The starting design is a nanobody (VHH) that rests its CDR2 loop on a helical patch of the target, a flavin reductase family protein from the TACK group of archaea, while CDR1 and CDR3 meet a neighbouring loop. The structures and binding effects described here come from prediction, so take them as plausible estimates that nobody has measured.

Target sequence: MLQGPNKVKVSLPPKLEFHFPCPIVLVTCGDIKRNNIIAIGAISHACIDPPMLGIAIGHARHSYKIIAASDGFVVNVPRGNQVKIVDFCGNFSGKNLDKFAACKLTAARSQKVSAPQILEFPINIECAMRERLNLGSHDFFFGEIVAIHVDESILDKSGKIDKTKLDPMTAFKESYWSLGEPLLSFGSTKSL

Starting nanobody: QVQLVESGGGLVQTGGSLRLSCAASGRTYSLAIMGWFRQAPGKEREFVSSIVIDFGSTFYANSVKGRFTISRDNAKNTVYLQMNSLKAEDTAVYYCAAMAPRKNNLESVESYDYWGQGTQVTVSS

The two are predicted to dock like this:
């Protein structure tokens, strides 16, 4: 039996763990009067045209029934200095706790969907509910992006998001991480 | 491990004021919420007030809203309960409580991991 030189692999159980860095966002659901905030790492781009995002929600979550019965949801993108808010919302249930009040956040009315926005977060993405897949312990919900709101403070002179002002973060191995230095711009190798 | 020590209880007349203190020691950096409960003789322990440590947000039982104010001194790891316009029905042993982050109810006794020994408040006419 031949083993590869200088390479030894170990098999791990086939379990979903944080084997790679993940996005981390706060999703708002419900409406202005009765709502919840949940921390979601299971979020993905789903489609370019129509523009869609997908989120996985476990059946045992308080927000599952709210989202499943809703016209949509809002994805609120945090900055690094909001990490304690993200962590609190991920560790506390909204069943008997008003997370807007607990975190001193402002629920702002959305333009296209019933779910409120978190005013203090720099990017708010309104998603209209389109599709739903039952996977097992979770459903995967597909929302069409119907409105995007961005704080002026993170825009460049042309009105586009300035990546240097956003201060994004990621979740990996039970921690929140800032991004390091850019490694390479897209397309840099095409001149070779 | 966290230890909670209440102080400031005592005897006061109806309409008077009293300020309770709760000093936390040990692994206080892990605490998410601190609060106050009370227990009158022959009754169950009931929620009075709580404060979210990192954000300073406060919550009150309906029976004490407008009369009681919870606050925190982060430098001293101490939570206070200012009790004004005291009534006979406020007579109870007051307990300080604290919890680490988890999916629980702010008003439920079962949600709190750490408890103080209690301090007696007696309101007389």
């Amino acid at each position: 039996m031949l083993q590869g030189p200088n390479k030894v692999k170990v098999s791990l159980p086939p379990k979903l763990e944080f084997h790679f860095p993940c996005p981390i966002v706060l999703v708002t659901c419900g409406d202005i009067k009765r709502n919840n905030i949940i921390a979601i790492g299971a979020i993905s781009h789903a489609c370019i045209d129509p523009p869609m995002l997908g989120i996985a929600i476990g059946h045992a979550r308080h927000s599952y029934k709210i989202i499943a019965a809703s016209d949509g949801f809002v994805v609120n993108v945090p900055r690094g200095n909001q990490v304690k808010i993200v962590d609190f919302c991920g560790n506390f249930s909204g069943k008997n706790l008003d997370k807007f009040a607990a975190c001193k956040l402002t629920a702002a009315r959305s333009q296209k969907v019933s779910a409120p926005q978190i005013l203090e977060f720099p990017i708010n993405i309104e998603c209209a509910m389109r599709e739903r897949l039952n996977l097992g312990s979770h459903d995967f919900f597909f929302g069409e992006i119907v409105a995007i709101h961005v704080d002026e403070s993170i825009l460049d002179k042309s009105g586009k998001i300035d990546k240097t002002k956003l201060d994004p973060m990621t979740a990996f191995k039970e921690s929140y991480w800032s991004l390091g230095e850019p490694l390479l711009s897209f397309g840099s190798t095409k001149s070779l | 491990q966290v230890q909670l020590v209440e102080s400031g209880g005592g005897l006061v007349q109806t309409g008077g004021s009293l300020r309770l203190s709760c000093a936390a020691s040990g692994r206080t950096y892990s605490l998410a919420i601190m609060g106050w409960f009370r227990q009158a003789p022959g009754k169950e322990r009931e929620f009075v007030s709580s404060i979210v440590i990192d954000f300073g947000s406060t919550f009150y039982a309906n029976s004490v809203k407008g009369r009681f104010t919870i606050s925190r001194d982060n430098a001293k790891n101490t939570v206070y309960l200012q009790m004004n316009s005291l009534k006979a029905e406020d007579t109870a042993v007051y307990y300080c409580a604290a919890m680490a982050p988890r999916k629980n109810n702010l008003e439920s006794v079962e949600s709190y991991d750490y408890w103080g020994q209690g301090t007696q408040v007696t309101v007389s006419s």

Numbering runs sequentially along each chain, with no antibody scheme. Mutations are always in the binder, and target residues are identified as such.

In CDR2, Val52 and Phe55 lie against the target's Phe88, Asp54 forms a salt bridge with its Lys84, and Ser57 and Phe59 cover its Ala101 and Ala102. Ala32 and Ile33 of CDR1 join Met99 and Pro101 of CDR3 around the target's Phe92. CDR3 then follows the target loop out to Leu97. Each step is compared with the current lead, at first the starting design.

Step 1 is Val52Leu + Gly56Ala + Arg102Phe. Val52 sits against the target's Phe88 and Ala102, Gly56 grazes its Lys104, and Arg102 shares a backbone hydrogen bond with its Asn91. The combination is predicted to impair binding. No reliable pose emerges, so there are no new contacts to inspect. The added bulk in CDR2 may crowd the helical patch.

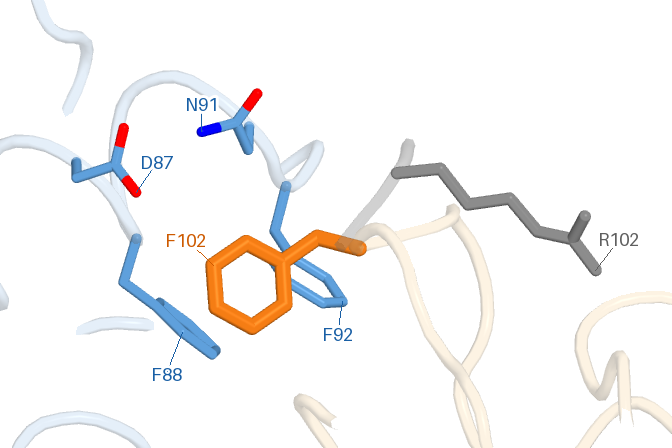
Arg102Phe laid onto the earlier pose near target Asp87, Phe88, Asn91 and Phe92, with the old side chain gray, the new one orange and target residues blue. Here and below, any dashes link polar atoms that lie close in one sampled model; only those that persist from model to model count as bonds in the text.

Step 2 tries Phe59Ile + Asn105Thr. Phe59 covers the target's Ala101 and Ala102, and Asn105 touches its Asn96. The predicted effect is negative, and the binder's placement becomes uncertain. A branched isoleucine may cover the alanines less well than a flat ring, though the threonine could also be responsible.

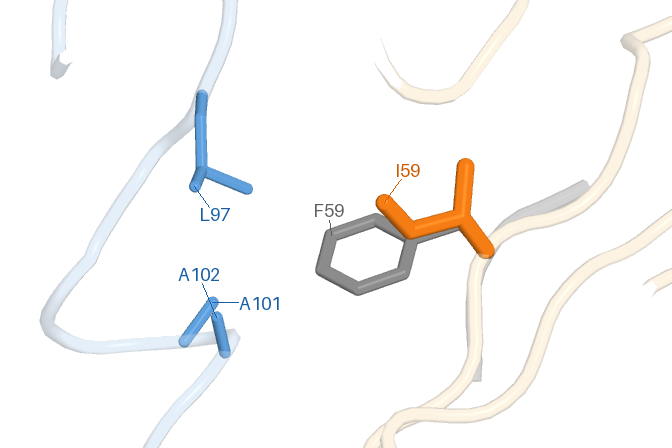
Phe59Ile beside target Leu97, Ala101 and Ala102.

In step 3, the mutations are Ser57Arg + Lys103Asp. Ser57 hydrogen-bonds to the backbone of the target's Ala101 and Ala102 and touches its Lys104. Lys103 lies on the target's Phe92 and Ser93, near the like charge of its Arg61. This pair is predicted to impair binding and yields no dependable complex. Aspartate might complement Arg61, but arginine at 57 probably brings excess bulk and a positive charge next to the target's Lys104.

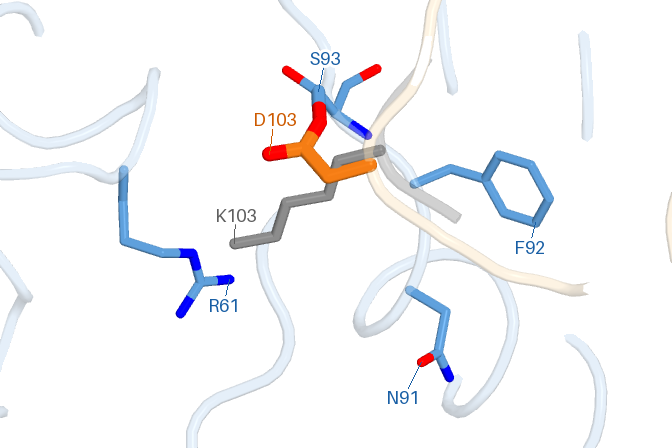
Lys103Asp with target Arg61, Asn91, Phe92 and Ser93.

Step 4, Gly56Ser + Phe59Lys, changes the glycine skimming the target's Lys104 and the ring over its two alanines. Again the predicted effect is negative, with the pose unresolved. Lysine is probably a poor partner for these methyl groups, and the CDR2 turn may depend on glycine's flexibility.

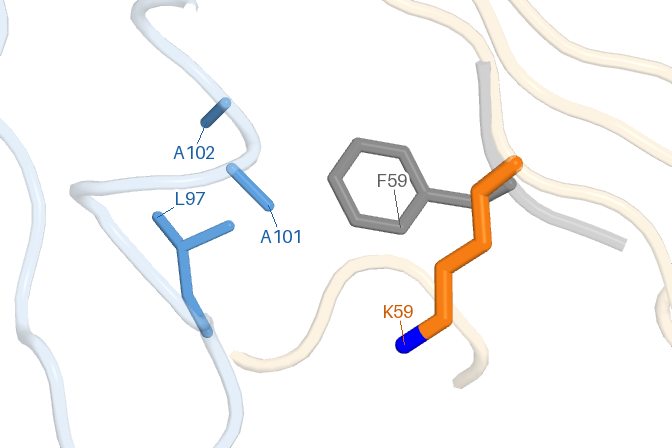
Phe59Lys near target Leu97, Ala101 and Ala102.

Step 5 combines Asp54His + Ser57Ile + Arg102Thr. The old residues supply the salt bridge to the target's Lys84 and hydrogen bonds to its backbone at Ala101, Ala102 and Asn91. The mutations are predicted to impair binding, and no arrangement can be trusted. Losing both a negative charge and a hydroxyl plausibly weakens CDR2's polar attachment.

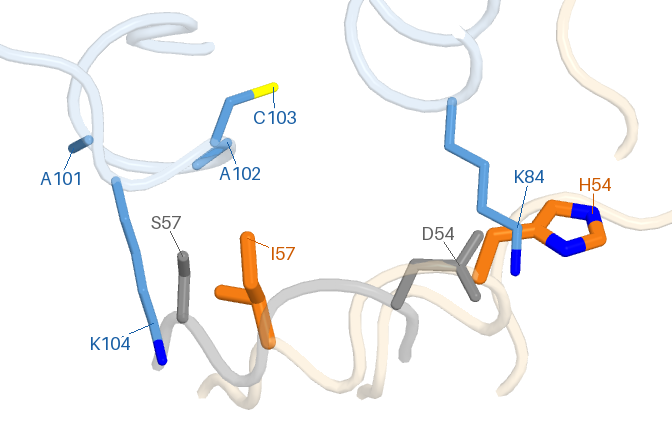
Ser57Ile and Asp54His with target Lys84 and Ala101 through Lys104.

Step 6 is Ala32Asn + Ser57Gly. Ala32 touches the target's Phe92, while Ser57 bonds to the backbone of its alanine pair. Predicted binding is essentially unchanged. Asn32 still meets Phe92, but Gly57 only brushes the target. The Asp54 salt bridge and Phe55's hydrogen bond to the target's Lys104 backbone disappear, while Phe59 gains contact with the target's Leu97, perhaps compensating. The serine hydroxyl thus seems dispensable in this setting. The starting design remains the current lead.

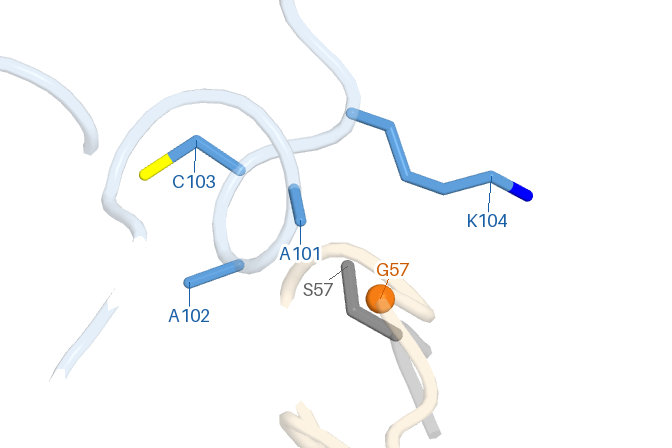
Ser57Gly beside target Ala101, Ala102, Cys103 and Lys104.

Step 7 introduces Phe55Pro + Arg102His + Lys103Gln. Phe55 nestles among the target's Lys84, Ile85, Phe88 and Cys103 and hydrogen-bonds to the backbone of its Lys104. Arg102 and Lys103 run along target Asn91 to Ser93. The predicted effect is negative, without a credible pose. Proline cannot fill the space of an aromatic ring and also restricts the backbone, making it a likely contributor.

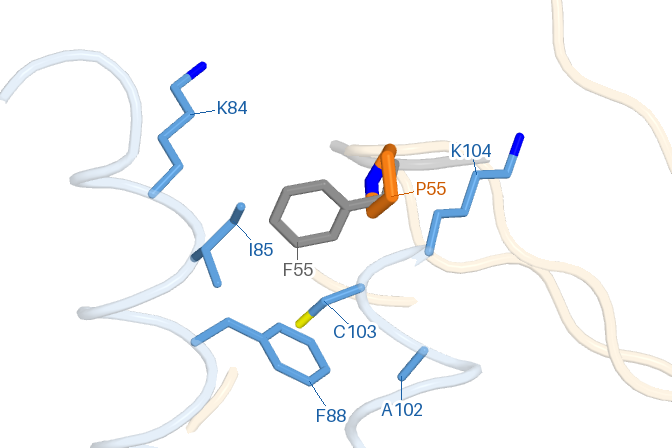
Phe55Pro laid onto the earlier pose among target Lys84, Ile85, Phe88, Ala102, Cys103 and Lys104.

Step 8, Ser57Tyr + Asn105Phe, puts rings in place of the serine at the target's alanine pair and the asparagine at its Asn96. These are predicted to impair binding, and the complex is poorly defined. Arginine, isoleucine and tyrosine at 57 have all appeared in setbacks, whereas glycine was tolerated. That suggests limited room, although each came with other mutations.

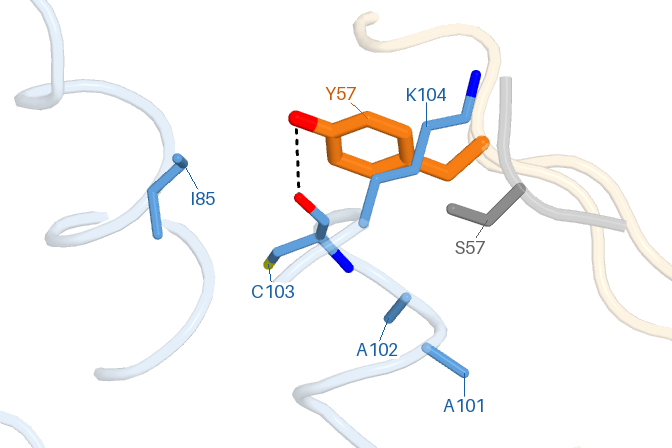
Ser57Tyr near target Ile85 and Ala101 through Lys104.

For step 9, take Val52Gly + Arg102Gln. Val52 contacts the target's Phe88 and Ala102, and Arg102 bonds to its Asn91 through the backbone. The predicted effect is negative, and the nanobody finds no convincing position. Removing valine probably leaves a nonpolar gap. Since leucine also featured in a setback, size may matter in both directions.

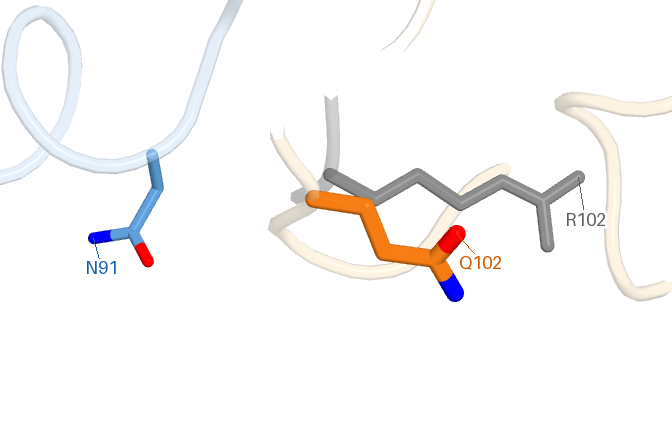
Arg102Gln next to target Asn91.

Step 10 stays within CDR3: Arg102Phe + Lys103His + Leu106Ile. The first two residues follow target Asn91 to Ser93, and Leu106 rests on the target's Leu97. The trio is predicted to impair binding, leaving the pose in doubt. Adjacent rings may fit this stretch badly, or isoleucine may meet Leu97 less well.

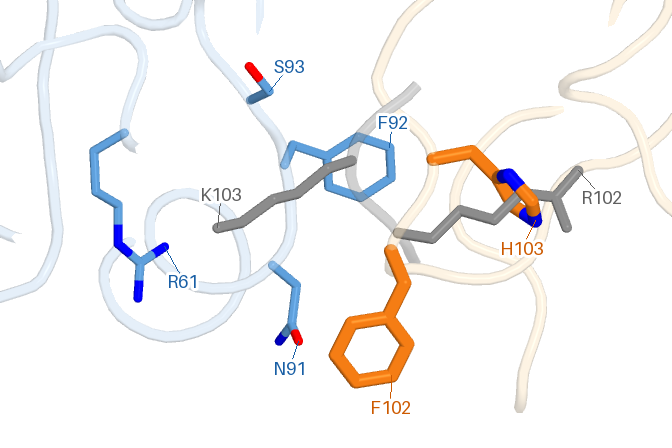
Lys103His and Arg102Phe laid onto the earlier pose by target Arg61, Asn91, Phe92 and Ser93.

Step 11 is Arg102Gly + Lys103Gly. Arg102 holds the backbone bond to the target's Asn91, and Lys103 touches its Phe92 and Ser93 close to its Arg61. The pair is predicted to improve binding and becomes the current lead. Gly102 keeps the hydrogen bond, which needs no side chain, and Gly103 lightly touches target Asn91 to Ser93. The like-charge encounter is gone, but earlier variants removed it without benefit. Small size and backbone freedom may therefore matter too, letting the loops settle together.

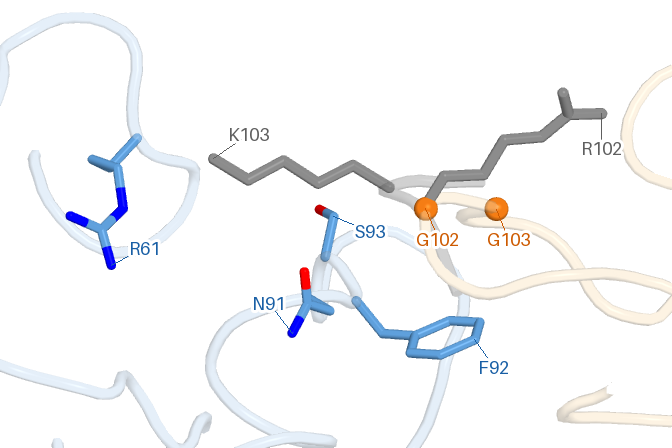
Lys103Gly and Arg102Gly with target Arg61, Asn91, Phe92 and Ser93.

Step 12 adds Ala100Val + Ser111Met. Ala100 only grazes the target's Phe92, and Ser111 has no consistent target contact. The predicted effect is positive, and both mutations join the current lead. Neither new side chain engages the target any further. Instead, Gly103 gains a backbone-to-backbone hydrogen bond with the target's Ser93, while Asn104 touches that serine and makes a similar bond with the target's Asn96. The mutations may act indirectly by shaping CDR3.

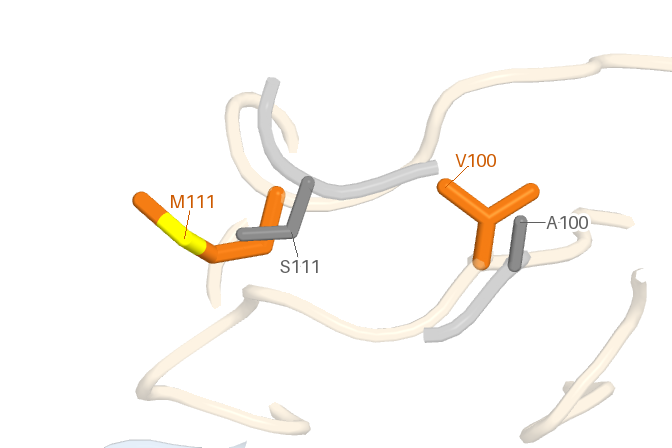
Ala100Val and Ser111Met, with no target residue close enough to draw.

Step 13 tests Phe55Gly + Phe59Tyr + Asn105Tyr. Phe55 occupies the patch around the target's Ile85 and Phe88, Phe59 covers its alanines, and Asn105 meets its Asn96. This set is predicted to impair binding severely, and no secure pose remains. As with proline, losing the ring at 55 is a plausible cause, though either tyrosine may contribute.

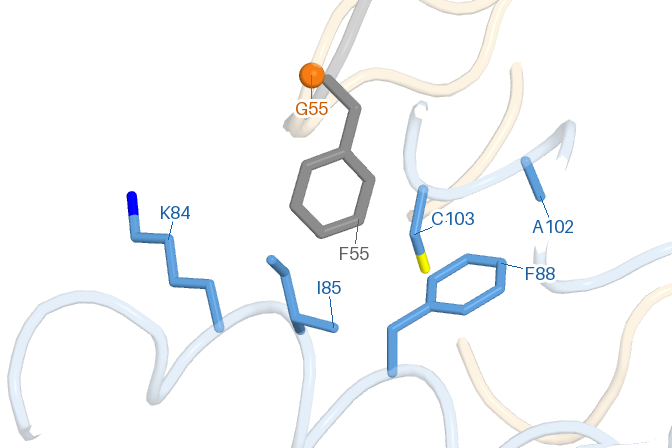
Phe55Gly laid onto the earlier pose among target Lys84, Ile85, Phe88, Ala102 and Cys103.

In step 14 we have Val100Ser + Gly103Ile. Val100 skims the target's Phe92, and Gly103 pairs with the backbone of its Ser93. The predicted effect is strongly negative, with no clear binding geometry. Branched isoleucine may obstruct the backbone pairing, and serine may remove support that valine gives the loop.

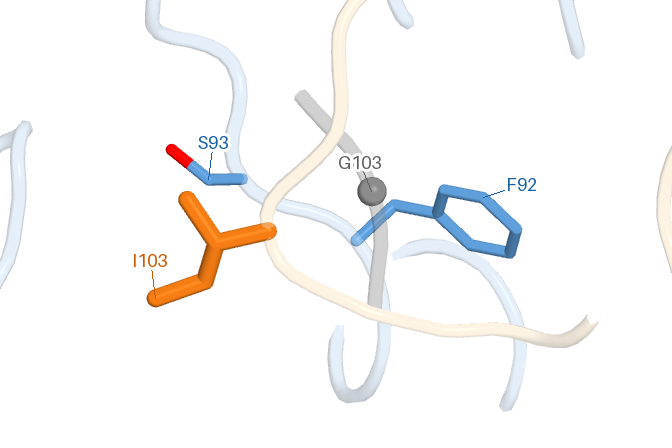
Gly103Ile beside target Phe92 and Ser93.

Step 15 makes Ile33Val + Gly102Ser. Ile33 presses on the target's Phe92, and Gly102 bonds to the backbone of its Asn91. The mutations are predicted to impair binding. Val33 scarcely reaches Phe92, and Ser102 loses the hydrogen bond, keeping only a light touch on the target. Asp54 gains packing against the target's Lys84, apparently too little to compensate. Both sites seem sensitive to a difference of just one or two atoms along the side chain.

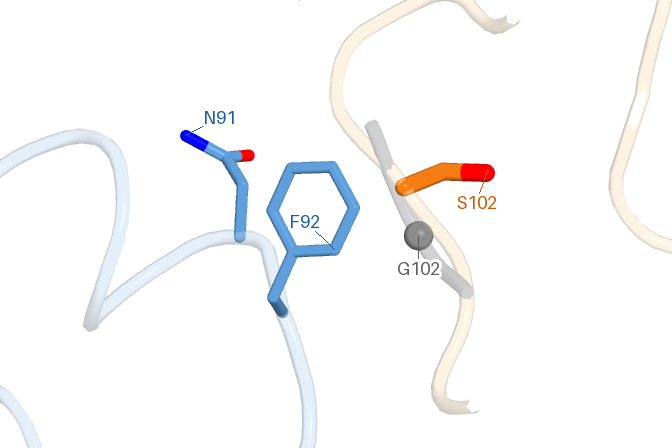
Gly102Ser with target Asn91 and Phe92.

Step 16 pairs Val52Leu + Pro101Tyr. Val52 lies against the target's Phe88 and Ala102, and Pro101 against its Phe92. A large negative effect is predicted, and the placement is unreliable. Leucine may overfill its site, while tyrosine adds bulk and gives up proline's constraint on CDR3.

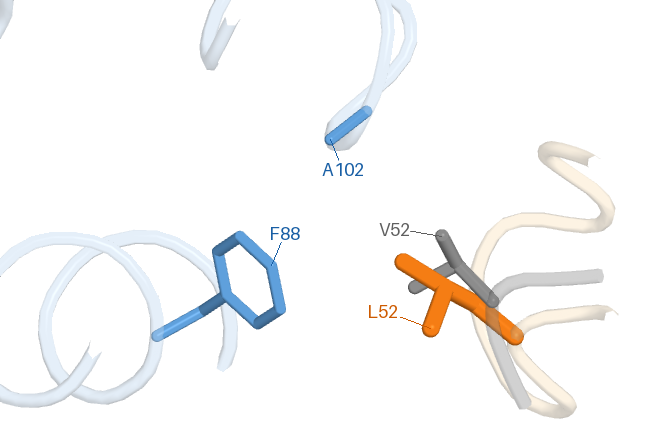
Val52Leu between target Phe88 and Ala102.

Step 17 is Val100Ser + Gly102Arg + Gly103Lys. It replaces the valine near the target's Phe92 and the glycines bonded to its Asn91 and Ser93, restoring the starting residues at 102 and 103. This is predicted to impair binding greatly, and no pose stands out. The result fits a preference for glycines, but Val100Ser was also present in step 14 and could account for much of both losses.

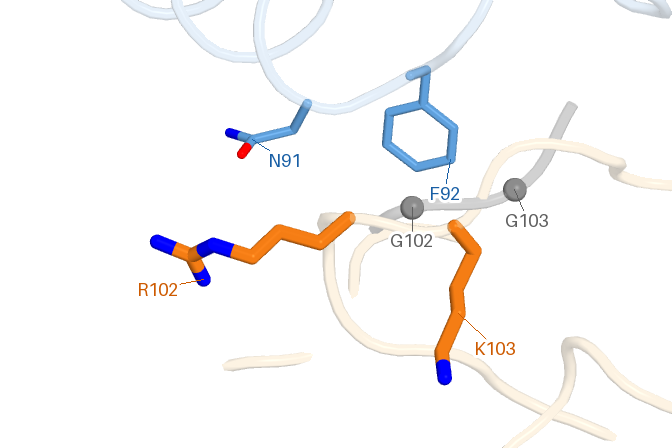
Gly102Arg and Gly103Lys near target Asn91 and Phe92.

Step 18 brings Leu31Ile + Ile53Leu + Asn105Ser. Leu31 and Ile53 make no lasting target contact, and Asn105 rests on the target's Asn96. The predicted effect is positive, so this becomes the current lead. Ile31 and Leu53 still lack steady contacts, and Ser105 only brushes Asn96. These contacts do not explain the gain, which may come from small adjustments within the loops.

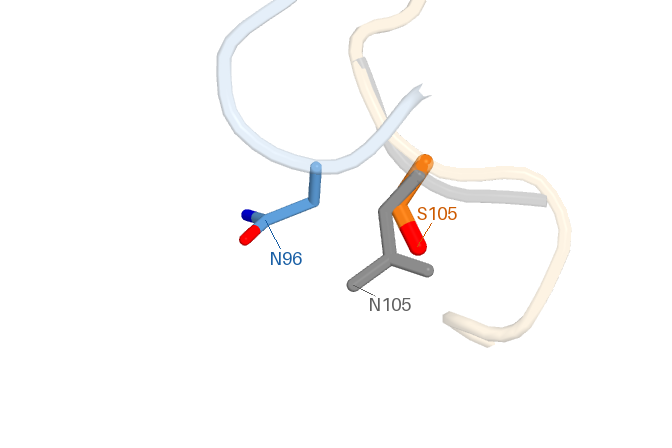
Asn105Ser next to target Asn96.

The best design overall is this one, carrying Leu31Ile + Ile53Leu + Ala100Val + Arg102Gly + Lys103Gly + Asn105Ser + Ser111Met. It is predicted to bind far better than the start, although its modelled interface is only moderately certain.

Final nanobody: QVQLVESGGGLVQTGGSLRLSCAASGRTYSIAIMGWFRQAPGKEREFVSSIVLDFGSTFYANSVKGRFTISRDNAKNTVYLQMNSLKAEDTAVYYCAAMVPGGNSLESVEMYDYWGQGTQVTVSS

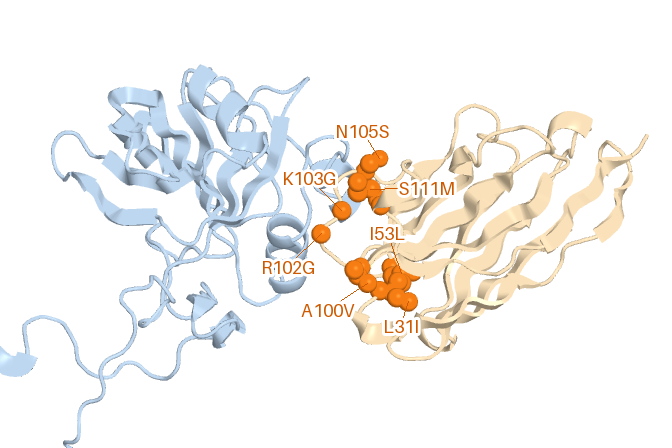
The whole final complex, with the target pale blue, the binder pale orange and side chains that differ from the start as orange spheres.

What, then, does this target want? Every step changed several residues, so preferences at single positions are inferences. On the helical patch, the predictions favor the original CDR2 contacts: an aromatic Phe55 against the target's Ile85, Phe88 and Cys103, a compact Val52 beside it, and Phe59 over the target's alanines. They also favor a small residue at 57 and retaining Gly56. Asp54 suits the target's Lys84, though one variant lost that salt bridge at no net predicted cost.

Around the target's Phe92, the predictions favor nonpolar cover from Ala32, Ile33, Met99 and Pro101, with Ile33 also reaching the target's Phe88 in the best design. Along the target loop, they favor backbone pairing, with Gly102, Gly103 and Asn104 bonding to the target's Asn91, Ser93 and Asn96, and Leu106 resting on its Leu97. Val100, Met111 and a small Ser105 accompany the gains and may help indirectly.

The changes to avoid, by the same predictions, are removing the ring at 55, resizing Val52, and placing bulky side chains at 57, 102 or 103, especially positive ones near the target's Lys104 and Arg61.